Side-chain substitutions in a minibinder against MsrB

The target was peptide methionine sulfoxide reductase MsrB from Methylibium petroleiphilum.

Target sequence: MSSTDDKPRKVQKTEAEWRAQLDPMQFEVTRHGATERAFTGKYADHWQEGVYHCVGCNAPLFDSGTKFDAGCGWPSYFQPLRGEIIDRVVDRSHGMVRVEVRCQDCGAHLGHVFPDGPEPTGERYCINSASLGFEPRK

Starting binder sequence: RELTPELRRKAERVAEEAKREFPEVKHAKAFEIGDKLVIFARIEGGKAVAVDALKLKASFVSDKNSPILRRIYDFIVEKLR

Here is the predicted structure of the unmutated complex.
């Protein structure tokens, strides 16, 4: 089900404004909750040091130091930069119970978090590349 | 074993030593969350091991049969003892 943002957000734009800013895949994933195909995303096999940020509002979301290969075909992280930058929503779509994760600042759909990650968190944030941009650390 | 400032410093040092000992290790760092202290080491391609510095136990992320991750684990445990 598409995730329409009903919550007050720091960054709010109309659908038309988001569509003008984002390419079609970015728009469908971040604004309508589509999922990119496994192993196809720009950051699925990307290991440069830096910060992954929300593609919509540029909020910093994940540091490269928490990224790992989960074998799932999407960028995976065991910890966000800050707990409060991620909005967590129970997702009962597709006959499953999962925890959807969204950018707290703009409501962009990012992906899901699972309890099968490594120490220290035990969590695996499984994130669409289309929801992310990247800023290299030099 | 207890979470002390001395163990925190040791864990940070061991993470740096792992990077020096294993060219395959592209990132290693000590993470402290709550009362856990964990050394996380990631090799080229994203496979990783995370070692609980208090319990000396590991999760072998994405490839628990990797010989290089096993060597990194053994090194980290030895240095923490």
């Amino acid at each position: 089900m598409s995730s329409t943002d009903d919550k007050p957000r720091k960054v709010q734009k109309t659908e038309a404004e988001w569509r003008a800013q984002l390419d079609p895949m970015q728009f469908e994933v971040t604004r309508h909750g589509a999922t990119e195909r496994a192993f196809t995303g720009k950051y699925a096999d990307h290991w440069q040091e830096g910060v992954y940020h929300c593609v919509g509002c540029n909020a910093p979301l994940f540091d490269s130091g928490t990224k790992f290969d989960a074998g799932c075909g999407w960028p995976s992280y065991f910890q966000p930069l800050r707990g409060e930058i991620i909005d967590r929503v129970v997702d009962r779509s597709h006959g499953m119970v999962r925890v959807e994760v969204r950018c707290q600042d703009c409501g962009a759909h990012l992906g899901h978090v699972f309890p099968d990650g490594p120490e220290p968190t035990g969590e695996r944030y499984c994130i669409n590349s289309a929801s992310l941009g990247f800023e290299p650390r030099k | 074993r207890e979470l002390t400032p001395e163990l925190r410093r040791k864990a940070e040092r061991v993470a740096e030593e792992a990077k020096r000992e294993f060219p395959e290790v592209k990132h290693a760092k000590a993470f402290e969350i709550g009362d856990k202290l964990v050394i996380f080491a990631r090799i080229e391609g994203g496979k990783a091991v995370a070692v609980d510095a208090l319990k000396l136990k590991a999760s072998f992320v994405s490839d628990k049969n990797s010989p290089i991750l096993r060597r990194i684990y053994d090194f980290i445990v030895e240095k923490l003892r």

All structures and effects described here were predicted by computation, with each design judged at its binding interface; none was measured.

1. S59L/D74E, in strand 4 and helix 2 of the binder, gave a large predicted loss against the starting design, which remained the parent sequence. S59 had only grazed target P118 and E119, and D74 had made no consistent contact. The variant could not be placed reliably on the target, so there were no new contacts to interpret, and neither substitution could be blamed alone.

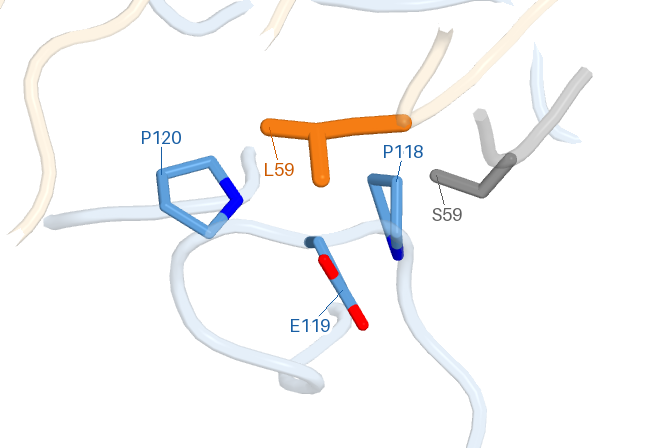
S59L is shown with target P118, E119 and P120; in the close-ups, the old side chain is gray, the new one orange and the target's residues blue. These views use one predicted model apiece and draw its polar contacts as dashes; the text goes by what most predictions agree on, which may be fewer bonds.

2. H27D, in strand 1, was predicted to bind more weakly than the parent sequence and was dropped. The histidine had rested against target G65 and hydrogen-bonded to its backbone. Aspartate did neither, and it placed a negative charge near target E49. Lost contacts and charge repulsion probably outweighed the new packing between binder F40 and target P118.

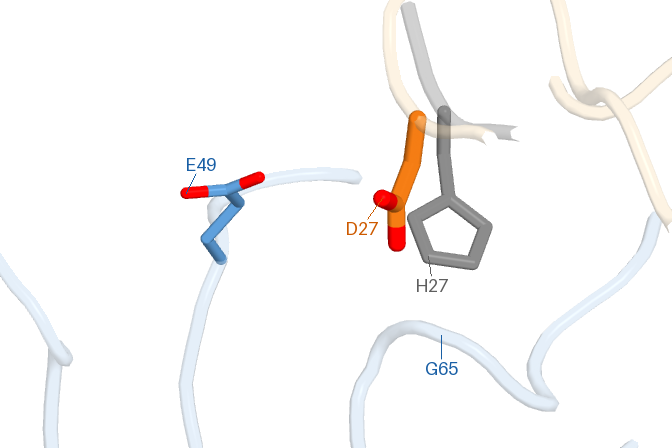
H27D is shown with target E49 and G65.

3. S62N, in the loop after strand 4, left predicted binding about the same and was not kept. Serine had hydrogen-bonded to the backbone of target D69 and A70 and lain against A70. Asparagine concentrated on D69, packing against it and bonding to both its backbone and its side chain. Elsewhere, binder R42 gained a salt bridge to target E49 and binder F40 reached target P118, while binder H27 lost its bond to target G65. These exchanges appeared to cancel out.

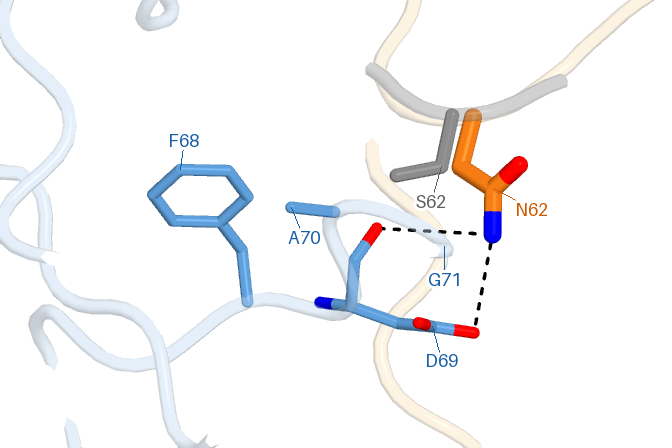
S62N is shown beside target F68, D69, A70 and G71.

4. F40W, in strand 2, made a far poorer predicted binder and was discarded. Phenylalanine had packed against target F78. Tryptophan kept that contact, reached target F68 and P118, and hydrogen-bonded to the backbone of target G65. Other contacts formed too, but binder H27 lost its bond to G65, and binder F31 and V61 parted from target T66 and F68, respectively. The larger ring may have displaced its neighbours, although the contacts did not explain so large a loss.

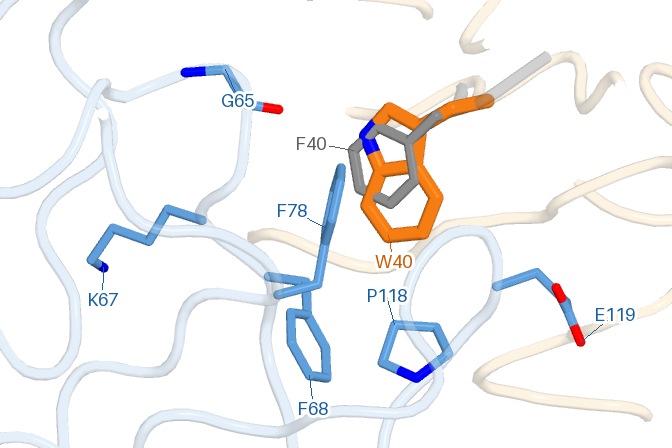
F40W is shown among target G65, K67, F68, F78, P118 and E119.

5. V38L, also in strand 2, was predicted to diminish binding greatly, so the parent sequence stood. Valine had sat against target E119 and P120, whereas leucine yielded no dependable model of the complex. Valine is short and beta-branched, which suits a strand, and the longer leucine may not have fitted against this target loop.

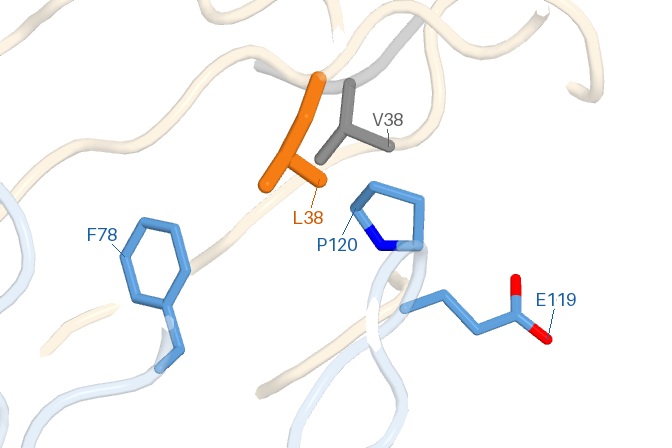
V38L is shown with target F78, E119 and P120.

6. For D52N, in strand 3, the predicted effect was neutral, and the substitution was not carried forward. Aspartate had no stable partner on the target, while the uncharged amide hydrogen-bonded to target E119. Binder S59 also engaged E119, but binder V61 lost its packing against target F68 and P118, and binder S62 lost its bond to target D69. The gains around E119 were plausibly offset by those losses.

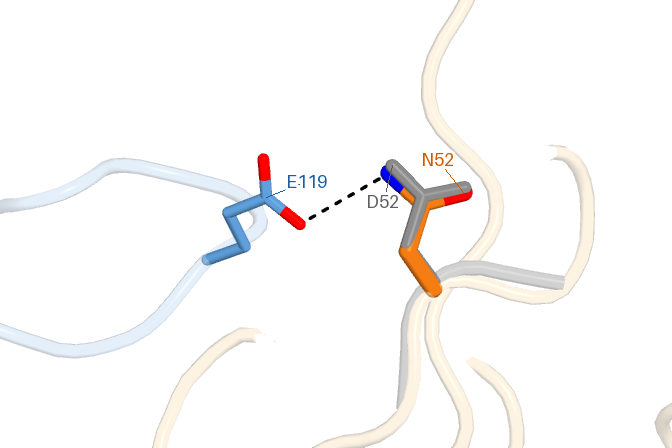
D52N is shown next to target E119.

7. F31S/R42E, in strands 1 and 2, was predicted to bind far more weakly and was set aside. F31 had packed against target T66, F78 and P120, and R42 had lain against target W47 while hydrogen-bonding to the backbone of S64 and K67. The variant's position on the target was uncertain. Serine cannot fill the space of an aromatic ring, and a glutamate carboxylate cannot donate hydrogen bonds to backbone carbonyls, so either change, or both, could have been responsible.

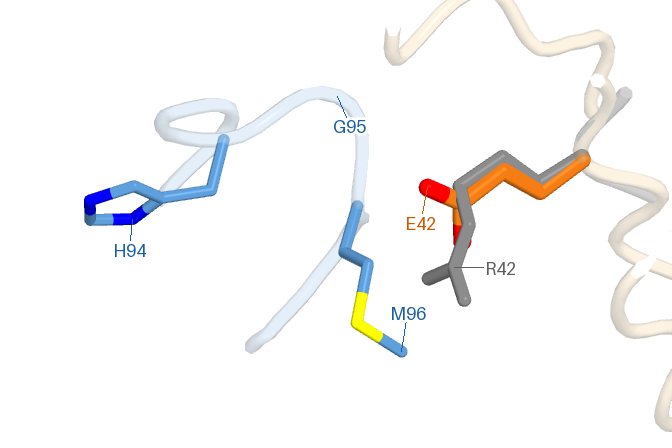
R42E is shown with target H94, G95 and M96, with the old binder laid onto the new pose.

8. S59Q, in strand 4, brought a slight predicted loss and was not adopted. Where serine had hardly reached the target, glutamine packed against target P118 and hydrogen-bonded to the backbone of E119. Binder I33 also met target Q79, but binder H27 lost its bond to target G65. That bond had also disappeared in the neutral S62N variant, so the contacts offered no clear explanation.

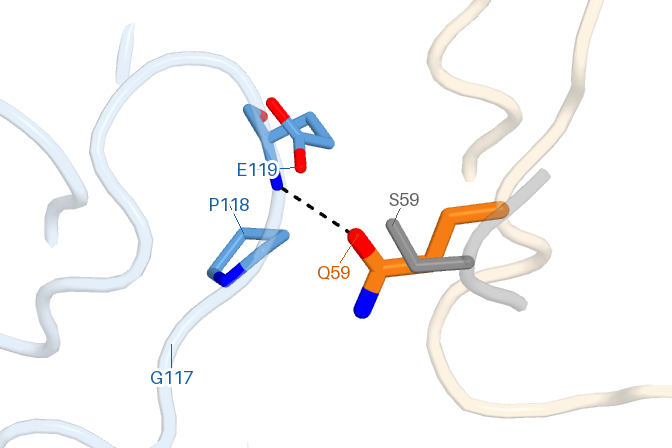
S59Q is shown with target G117, P118 and E119.

9. S62G made no appreciable difference to predicted binding, and the parent sequence was retained. Glycine gave up the loop serine's hydrogen bonds to target D69 and A70 and merely brushed D69. As with S62N, binder R42 gained a salt bridge to target E49 while binder H27 lost its bond to target G65. Tolerance of both asparagine and glycine suggested that the serine side chain contributed little.

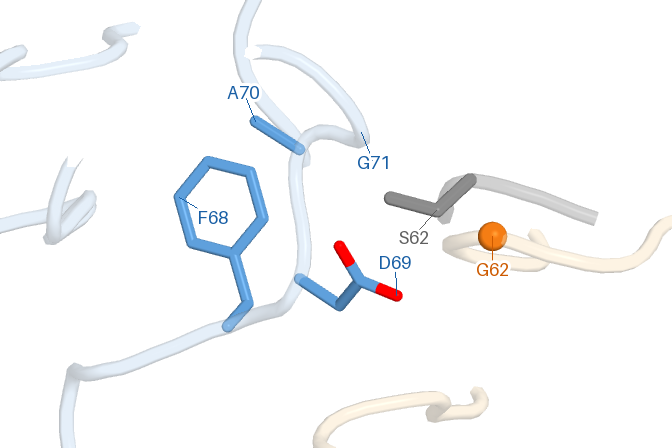
S62G is shown beside target F68, D69, A70 and G71.

10. I33H, in strand 1, was predicted to boost binding, and this variant became the parent sequence. Isoleucine had packed against target P120; histidine kept that contact and extended it to target T121. A flat ring with polar edges may have suited the adjoining proline and threonine better than a branched hydrocarbon did.

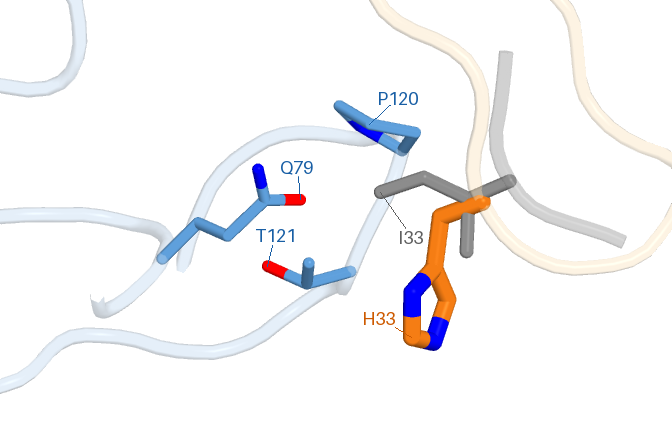
I33H is shown with target Q79, P120 and T121.

11. H27Y/H33L, both in strand 1, had a negative predicted effect, so both histidines stayed. Tyrosine still lay against target G65 but no longer hydrogen-bonded to its backbone. Leucine touched target P120 and T121, just as histidine had. Several contacts formed elsewhere, and binder S62 lost its bond to target D69. The missing bond at binder position 27 or the return to an aliphatic side chain at 33 may have mattered, but the pair did not separate these effects.

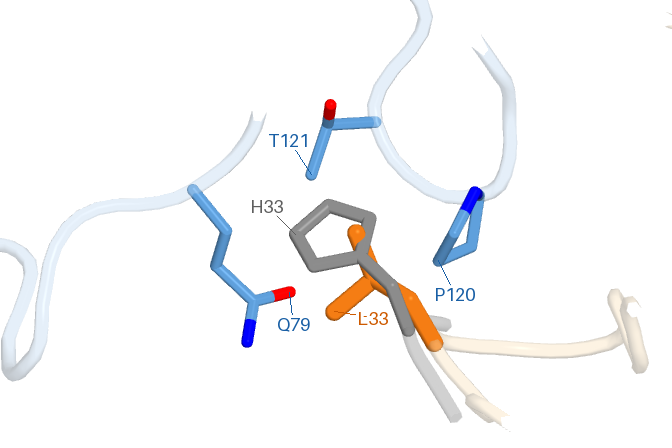
H33L is shown with target Q79, P120 and T121.

12. F31Y, in strand 1, made a better predicted binder and joined I33H in the parent sequence. Tyrosine preserved the ring's packing against target T66, F78 and P120 and added a hydrogen bond to the backbone of G65. Binder R42 also bonded to that backbone, and binder F60 met target F68 and P118, although binder S62 lost its bond to target D69. The hydroxyl probably helped by satisfying a backbone polar group without disturbing the ring's fit.

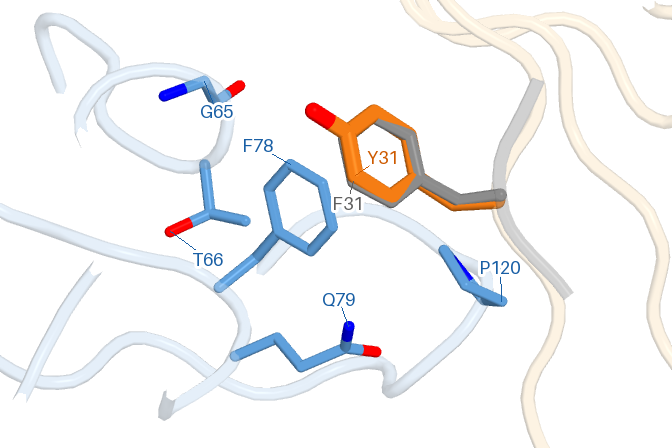
F31Y is shown among target G65, T66, F78, Q79 and P120.

13. With V61I, in strand 4, predicted binding was essentially unchanged, and the parent sequence kept its valine. In this background, neither valine nor isoleucine held a consistent contact with the target. The extra methyl group apparently had nothing to act on.

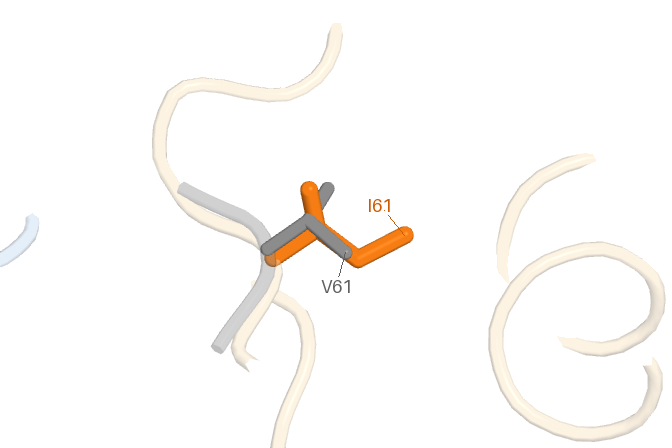
V61I is shown, with no target residue close enough to be drawn.

14. S62G, now tested alongside Y31 and H33, gave neither a predicted gain nor a loss and was left out. The loop serine had only skimmed target D69, and glycine made no lasting contact. Binder V61 regained target F68 and P118, while binder K36, S59 and F60 lost packing against target P120, E119 and F68, respectively. The side chain at position 62 again seemed dispensable.

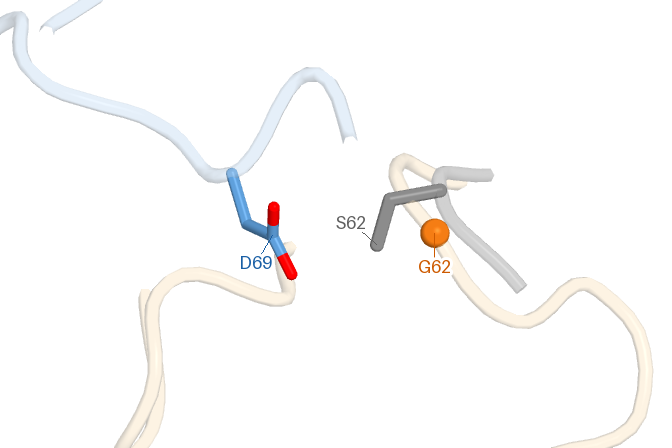
S62G is shown near target D69.

15. S59Q/V61I, both in strand 4, was predicted to bind slightly more tightly and became the parent sequence. Serine had rested against target E119; glutamine hydrogen-bonded to that residue's backbone and packed against target P118. Isoleucine reached target F68 and P118, where valine had made no stable contact. Some contacts were lost, including the salt bridge between binder K47 and target D69. Singly, V61I had been neutral and S59Q slightly unfavorable, so the two may have cooperated around P118. However, S59Q had been tested alone only before Y31 and H33 were present, and the changed background could also have explained the difference.

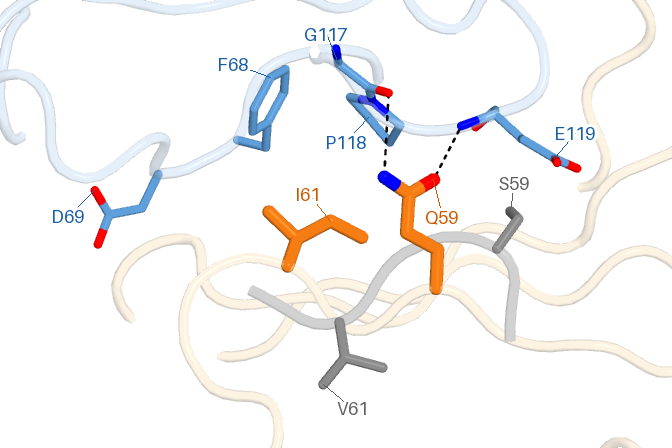
S59Q/V61I is shown with target F68, D69, G117, P118 and E119.

The best design overall carried F31Y/I33H/S59Q/V61I. It was a far better predicted binder than the starting design, and its interface was modelled with confidence.

Final binder sequence: RELTPELRRKAERVAEEAKREFPEVKHAKAYEHGDKLVIFARIEGGKAVAVDALKLKAQFISDKNSPILRRIYDFIVEKLR

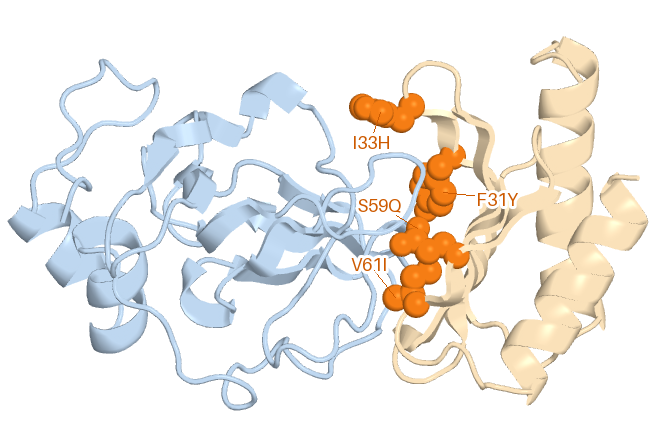
The whole final complex is shown with the target in pale blue, the binder in pale orange and the side chains that differ from the start as orange spheres.

The predictions favored a binder whose strands covered target F68, F78, P118 and P120 while hydrogen-bonding to the target backbone from S64 to K67. In strand 1, the best-supported choices were tyrosine at 31, which combined aromatic packing with a bond to target G65, and histidine at 33, against target P120 and T121. Histidine at 27 supplied another bond to G65. In strand 2, the predictions preferred compact valine at 38 and phenylalanine at 40. The best design also retained R42 against target W47 and the nearby backbone, K36 paired with target E119, and a backbone bond from G46 to target D69, although none of these was tested alone. In strand 4, a long amide at 59 together with a branched hydrophobic side chain at 61 offered a small predicted gain, while binder positions 52 and 62 tolerated the substitutions tried.

The predictions disfavored an acidic side chain at binder position 27, near target E49, and added bulk at 38 or 40, even where it created contacts. They also disfavored the pairs S59L/D74E, F31S/R42E and H27Y/H33L. What they rewarded most clearly was a side chain that kept its existing packing and added a contact within easy reach.